# Binding the helical face of the exodeoxyribonuclease 7 small subunit

The surface covered by this binder runs along the helices of the exodeoxyribonuclease 7 small subunit from Actinomycetes. It is a long strip of aliphatic and aromatic side chains, bordered by charged residues, many of them acidic. A 93-residue minibinder lays its first two helices along the strip.

Target sequence: MPKKADTPTPDVPDAAPPAASINAGIADLGYEQARDELVEIVARLESGRVGLEESMTLWQRGEALADRCEAWLDEAQSRLQAVTDAPTD

Starting binder sequence: MSFKEKIAELLDIVEEKRKKLFSLLDELEKEKSKKNREELIAEIKRIIDERRRNMKKIKELFHEKVKKMERNKAKKYGEYFSESDWAFYDLEQ

Predicted starting complex, target first:
Amino acid sequence: MPKKADTPTPDVPDAAPPAASINAGIADLGYEQARDELVEIVARLESGRVGLEESMTLWQRGEALADRCEAWLDEAQSRLQAVTDAPTD
Amino acid sequence: MSFKEKIAELLDIVEEKRKKLFSLLDELEKEKSKKNREELIAEIKRIIDERRRNMKKIKELFHEKVKKMERNKAKKYGEYFSESDWAFYDLEQ
Repeated sequence: MPKKADTPTPDVPDAAPPAASINAGIADLGYEQARDELVEIVARLESGRVGLEESMTLWQRGEALADRCEAWLDEAQSRLQAVTDAPTD
Repeated sequence: MSFKEKIAELLDIVEEKRKKLFSLLDELEKEKSKKNREELIAEIKRIIDERRRNMKKIKELFHEKVKKMERNKAKKYGEYFSESDWAFYDLEQ
């Protein structure tokens, strides 16, 4: 009986693997919050007031925020596929 | 053109189409006509693909900056190279 429980629990957001410390809190952001933080990070990096080590952390966090903004596109594609995969006639 | 301006431009495109995308999905879920459903599906797919390409460009811009800074750091700190630093560098090949 090699079968495991195949029920990922999306109802519980804490069931996902732990995020890296650079990406702390990103999974809890809505689209607009993630977008606003991404814009703020870009502004900080372009200001030139951030040291080299912190700049690398912010660049990596910006990439993760872009992933977060994209996650709702994954939701839209799933809705589209569900509608196209279930013809009721 | 600055990195900020490039990112802002891409995000504006993504945001402009966001409300339209979800409105079209709501309409598709109610639409019964096969012809109208096919038209809605095609438009939704086009918008998703365009926005995914734009988000991919944003992610590539950030990733390129990180790789460039890591390469410059490795060149400037050549005396402090360790085996773990080399292994990390080789993983990116």

Every complex described here is a computed model, and every binding outcome is a prediction drawn from such models rather than a measurement. Each variant is made from, and compared with, the reference: the best design so far, initially the starting binder.

## The acidic rim and the target's tryptophans

With asparagine in place of binder Lys59, the variant ranks lower. The lysine, on helix 2, forms salt bridges with target Asp67 and Glu70. Asparagine touches target Ala66 and hydrogen-bonds to Glu70, but a short, neutral amide is probably a poor substitute for a positive charge beside these carboxylates. Lys59 stays.

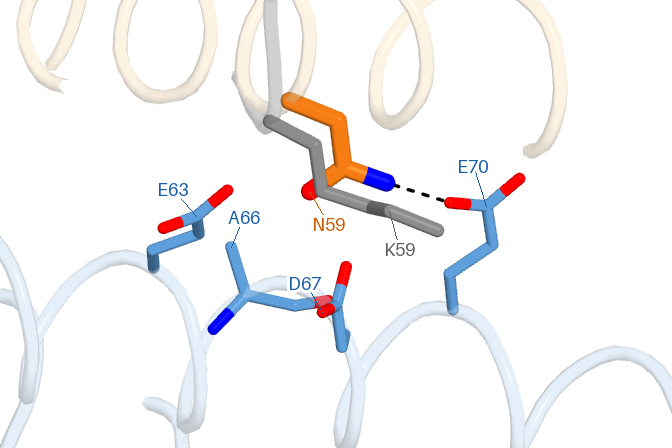
Asparagine (orange) in place of binder Lys59 (gray), with target Glu63, Ala66, Asp67 and Glu70 in blue. These views use one predicted model apiece and draw its polar contacts as dashes; some don't hold up in repeat predictions, and the text doesn't count them.

Tyrosine in place of binder Phe22 leaves predicted binding about the same. Phenylalanine reaches from helix 1 to target Trp72, whereas tyrosine only grazes Trp72, Glu75, Ala76 and Arg79. New contacts elsewhere, including a hydrogen bond from binder Arg37 to the backbone of target Val83, may offset the looser fit. The swap is not kept.

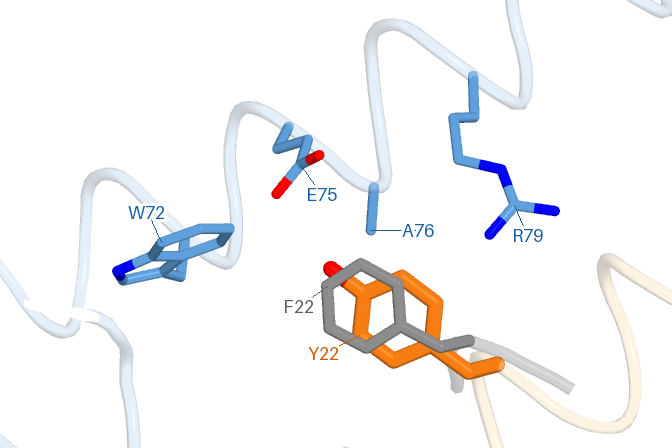
Tyrosine in place of binder Phe22, beside target Trp72, Glu75, Ala76 and Arg79.

Methionine in place of binder Phe62 also ranks level with the reference. The ring on helix 2 sits among target Leu38, Val42, Trp59, Gly62 and Glu63. Methionine still reaches Leu38, Trp59 and Gly62, while the binder shifts and its Phe3 and Lys65 leave target Trp59. A flexible hydrophobic side chain seems an adequate stand-in, but it brings no advantage, and Phe62 remains.

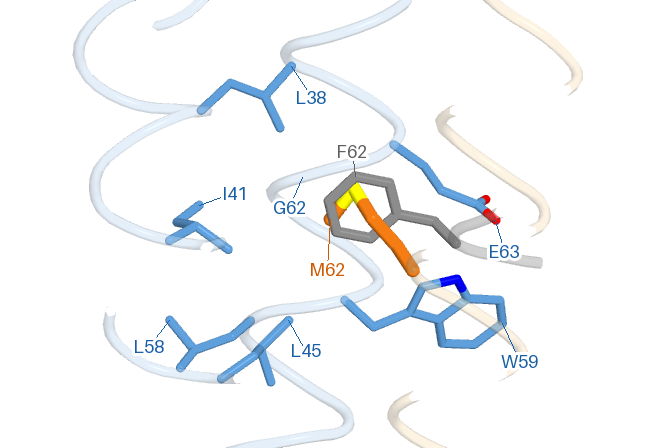
Methionine in place of binder Phe62, among target Leu38, Ile41, Leu45, Trp59 and Gly62.

With leucine in place of binder Lys65, predicted binding is far stronger. The lysine on helix 2 lies against target Trp59; leucine meets target Val42 and Glu46 instead, and the binder settles into a different position. Binder Phe3 trades target Val42 and Trp59 for side-chain contact with Glu46, and binder Lys4 moves from target Val42 to Val39. A likely explanation is that leucine covers this nonpolar patch without the cost of drawing a charge away from water. This variant becomes the reference.

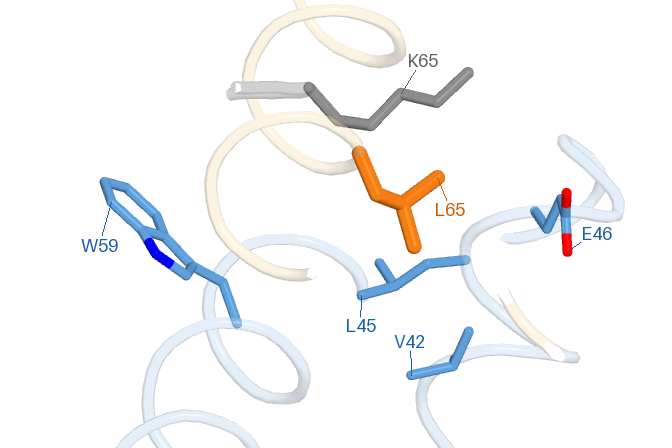
Leucine in place of binder Lys65, with target Val42, Leu45, Glu46 and Trp59.

## The binder's N-terminus and the middle of the strip

Asparagine in place of binder Lys4 is predicted to diminish binding. At the start of helix 1, lysine rests against target Val39 and Ala43, while asparagine contacts Val42 and Ala43. The backbone hydrogen bond to target Glu46 survives. These small differences do not clearly explain the loss, although a long, positive side chain may better suit so acidic a target. Lys4 is retained.

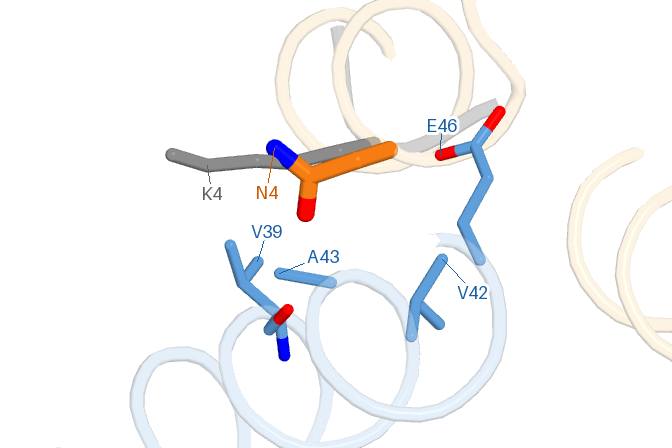
Asparagine in place of binder Lys4, near target Val39, Val42, Ala43 and Glu46.

A variant with histidine in place of binder Ile48 ranks worse. Isoleucine, on helix 2, contacts target Ala76. Histidine lies against target Leu73 and Gln77 and hydrogen-bonds to the latter, but on helix 1, binder Leu11, Arg18 and Leu25 lose touch with target Leu38, Trp72 and Ala76, respectively. The polar ring may disturb how the helices seat together, costing more than its hydrogen bond returns. Ile48 stays.

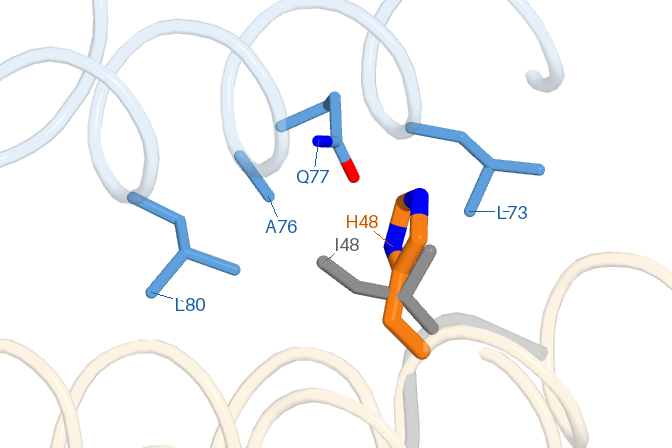
Histidine in place of binder Ile48, with target Leu73, Ala76, Gln77 and Leu80.

With asparagine in place of both Arg18 and Phe62 of the binder, predicted binding is far weaker. Arg18, on helix 1, lies against target Tyr31 and Trp72, whereas Asn18 scarcely reaches Trp72. Phe62 fills a pocket lined by target Ile41, Val42, Leu45, Trp59, Gly62 and Glu63, where Asn62 offers only a hydrogen bond to Glu63. Lost nonpolar contact is a plausible cause at either site, and the paired swaps do not reveal each one's share. Neither is kept.

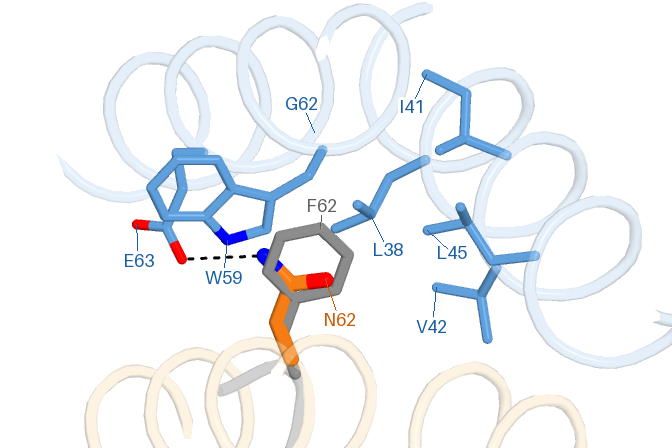
Asparagine in place of binder Phe62, among target Ile41, Val42, Leu45, Trp59, Gly62 and Glu63.

Tyrosine in place of binder Met55 ranks far lower. Methionine, midway along helix 2, fits against target Cys69 and Glu70. Tyrosine keeps those partners, adds target Leu73 and hydrogen-bonds to the backbone of Cys69, while binder Arg18 loses contact with target Trp72. The contacts alone do not account for so large a drop; perhaps the rigid ring is awkward where a flexible chain fits easily. Met55 remains.

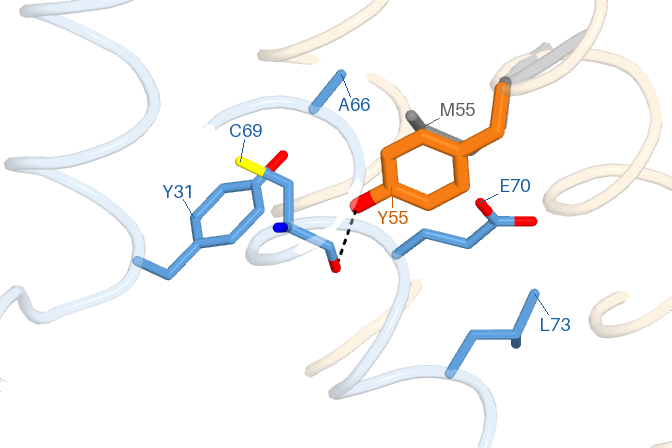
Tyrosine in place of binder Met55, with target Tyr31, Ala66, Cys69, Glu70 and Leu73.

Glycine in place of binder Arg51 is predicted to boost binding. The arginine on helix 2 leans on target Leu73. Glycine hardly touches that leucine, but binder Ile48 now reaches it. Removing a bulky, charged side chain may let the hydrophobic neighbors close together. That reading is tentative, particularly as glycine usually destabilizes a helix. The new reference carries Gly51 along with Leu65.

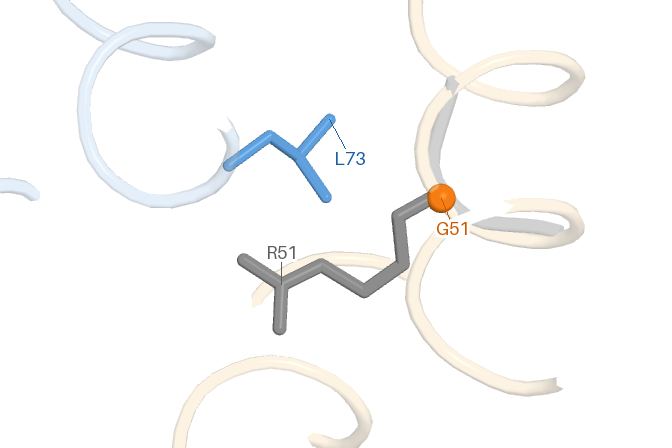
Glycine in place of binder Arg51, opposite target Leu73.

## Along the binder's paired helices

Tyrosine in place of binder Phe22, now in this reference, again makes little difference to the ranking. Here phenylalanine contacts target Trp72, Glu75 and Ala76, and tyrosine exchanges that packing for a hydrogen bond to Glu75. The trade appears roughly even, and Phe22 stays.

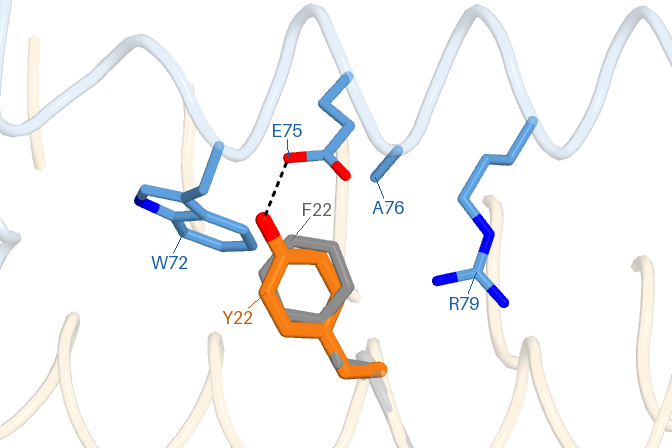
Tyrosine in place of binder Phe22, shown with target Trp72, Glu75, Ala76 and Arg79.

Lysine in place of binder Ile44, together with asparagine in place of Met55, weakens predicted binding. On helix 2, Lys44 still touches target Leu80, as isoleucine does, but brings a charge to a nonpolar spot. Asn55 keeps target Glu70 while giving up Ala66 and Cys69, and binder Arg52 loses its salt bridge to that glutamate. Either polar replacement could be responsible, and both are set aside.

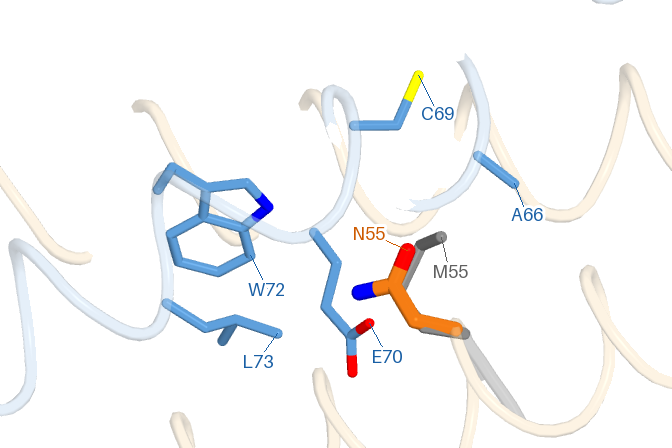
Asparagine in place of binder Met55, near target Ala66, Cys69, Glu70, Trp72 and Leu73.

The ranking holds about steady with methionine in place of binder Lys45 and tyrosine in place of Val66. These positions lie toward opposite ends of helix 2. Methionine makes only faint contact with target Leu80, where the lysine rests, while tyrosine keeps valine's contact with target Trp59 and adds Ser55. The swaps may be individually neutral or may cancel. The reference is unchanged.

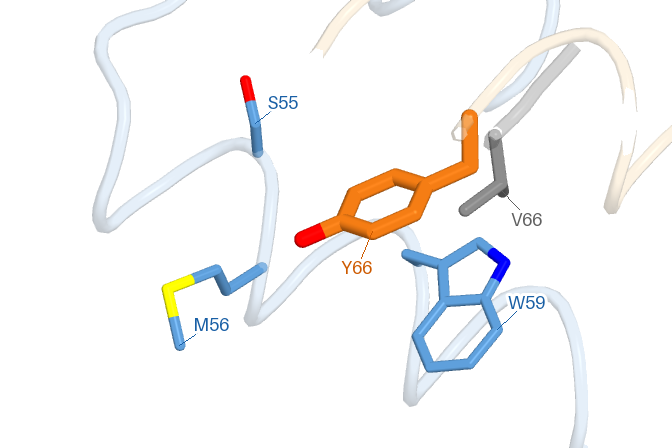
Tyrosine in place of binder Val66, beside target Ser55, Met56 and Trp59.

With leucine in place of both Arg18 and Glu70 of the binder, the variant ranks higher. Leu18 gives up arginine's salt bridge to target Glu32, keeps Tyr31 and Trp72, and adds Leu73. Nearby, binder Asp12 gains a salt bridge to target Arg35, although binder Val14, Leu21 and Phe22 draw away from target Trp72. At binder position 70, late in helix 2, glutamate only brushes target Trp59, and leucine is similarly light against Leu52, Met56 and Trp59.

Leu18 may suit its hydrophobic surroundings better, and removing the binder's glutamate may help against an acidic target. Neither swap is tested alone, so the gain belongs to the pair, and both enter the reference.

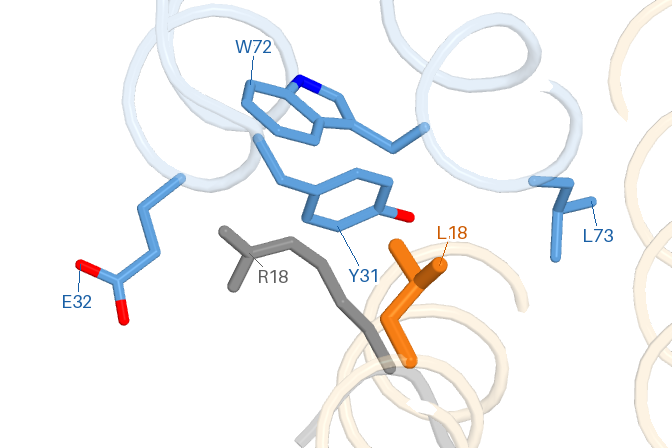
Leucine in place of binder Arg18, with target Tyr31, Glu32, Trp72 and Leu73.

## The target's loop and the margins of the site

Methionine in place of binder Arg37 has no clear effect on predicted binding. Early in helix 2, arginine only skims target Val83, Thr84 and Thr88, and methionine just reaches Val83. Neither seems engaged enough to matter, and the swap is not carried forward.

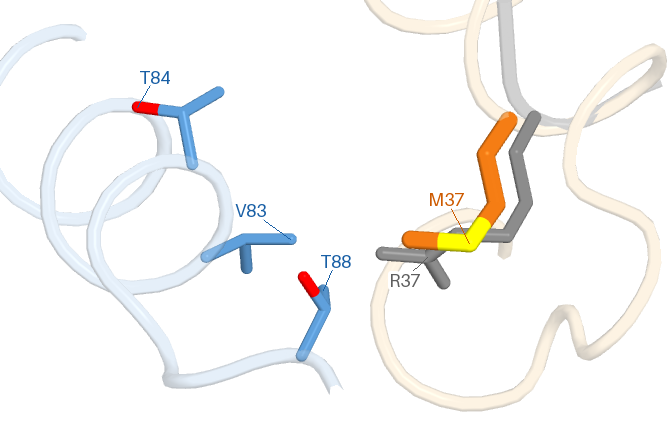
Methionine in place of binder Arg37, near target Val83, Thr84 and Thr88.

A variant with tyrosine in place of both Met69 and Lys73 of the binder ranks about the same. This end of helix 2 faces the loop between the target's helices. Met69 contacts target Leu45 and Ser55; Tyr69 trades Leu45 for Val50 and hydrogen-bonds to the backbone of target Val50 and Gly51. Binder Tyr73 keeps lysine's contact with target Leu52 but loses its hydrogen bond to the Val50 backbone. The hold on the loop appears rearranged without being improved, and neither swap is adopted.

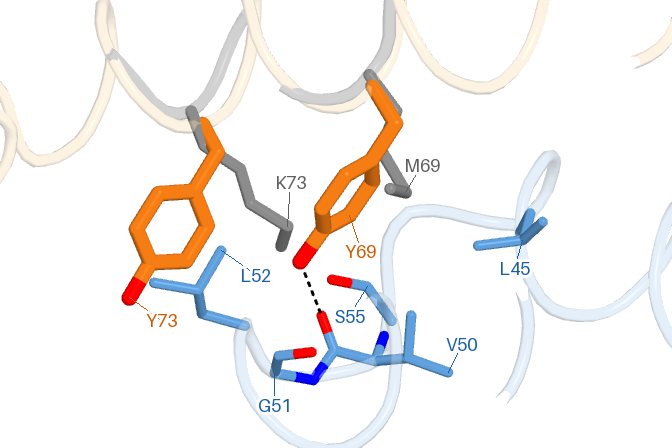
Tyrosines in place of binder Met69 and Lys73, with target Leu45, Val50, Gly51, Leu52 and Ser55.

Predicted binding is essentially unchanged with methionine in place of binder Tyr89. Neither side chain, on helix 3, makes lasting contact with the target. Contacts do appear elsewhere, such as binder Phe88 against target Trp59, but they bring no evident benefit. Tyr89 stays.

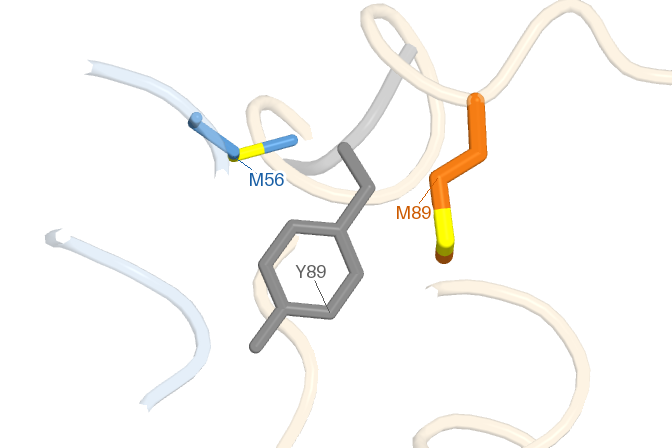
Methionine in place of binder Tyr89, with the old binder overlaid on the new pose and target Met56 drawn.

Phenylalanine in place of binder Arg37 ranks on a par with the reference. The ring settles against target Val83, where arginine makes only glancing contact. Covering so small a patch at the edge of the site probably contributes little, and Arg37 remains.

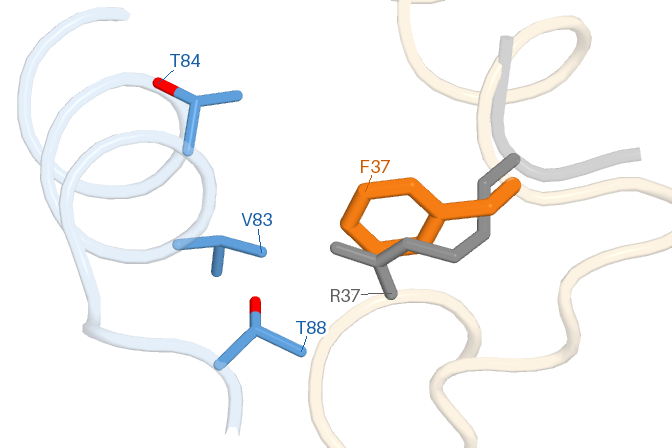
Phenylalanine in place of binder Arg37, beside target Val83, Thr84 and Thr88.

With isoleucine in place of binder Val14, the ranking hardly moves. Both side chains extend from helix 1 to target Tyr31, and the extra carbon finds no new partner. Val14 is retained.

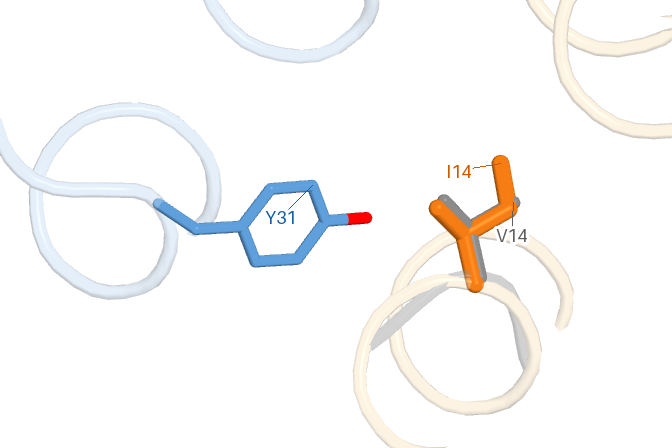
Isoleucine in place of binder Val14, against target Tyr31.

## The whole interface

The best design overall has leucine in place of Arg18, Lys65 and Glu70, and glycine in place of Arg51. It ranks far better than the starting binder, and its interface is modeled with confidence.

Final binder sequence: MSFKEKIAELLDIVEEKLKKLFSLLDELEKEKSKKNREELIAEIKRIIDEGRRNMKKIKELFHELVKKMLRNKAKKYGEYFSESDWAFYDLEQ

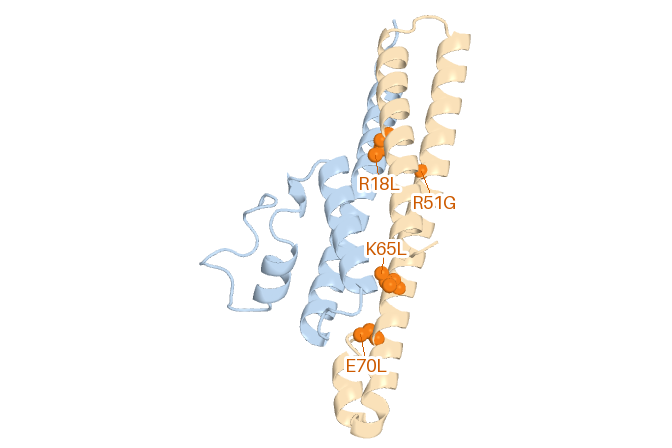
The final complex, with the target in pale blue, the binder in pale orange and the side chains that differ from the start as orange spheres.

The predictions favor a continuous hydrophobic face on binder helices 1 and 2. Around target Val42, Leu45 and Trp59, they favor leucine at binder position 65, the largest gain from a single swap, and a sizable nonpolar residue at 62, where methionine matches phenylalanine in the starting design. In the middle of the strip, they favor the binder's flexible Met55 and aliphatic Ile48, with glycine preferred to arginine at 51. Binder Leu18, against target Tyr31, Trp72 and Leu73, is supported only together with binder Leu70. Binder Leu25, Leu28, Ile41 and Ile44 extend the modeled face over target Leu80 and Val83.

Along the border, the predictions favor lysine at binder positions 4 and 59, the latter facing target Asp67 and Glu70. The model also pairs binder Arg52 with target Glu70 and Asp74, binder Asp12 and Glu15 with target Arg35, and binder Asp26 and Glu29 with target Arg79, although no swap tests these pairings directly.

The predictions disfavor histidine at binder position 48, tyrosine at 55, and combinations that put short polar side chains into the hydrophobic face, even when a new hydrogen bond forms. They are largely indifferent to the swaps tried at binder positions 14, 22, 37, 45, 66, 69, 73 and 89. Overall, they favor nonpolar side chains sized to fit the strip, with complementary charges along its rim.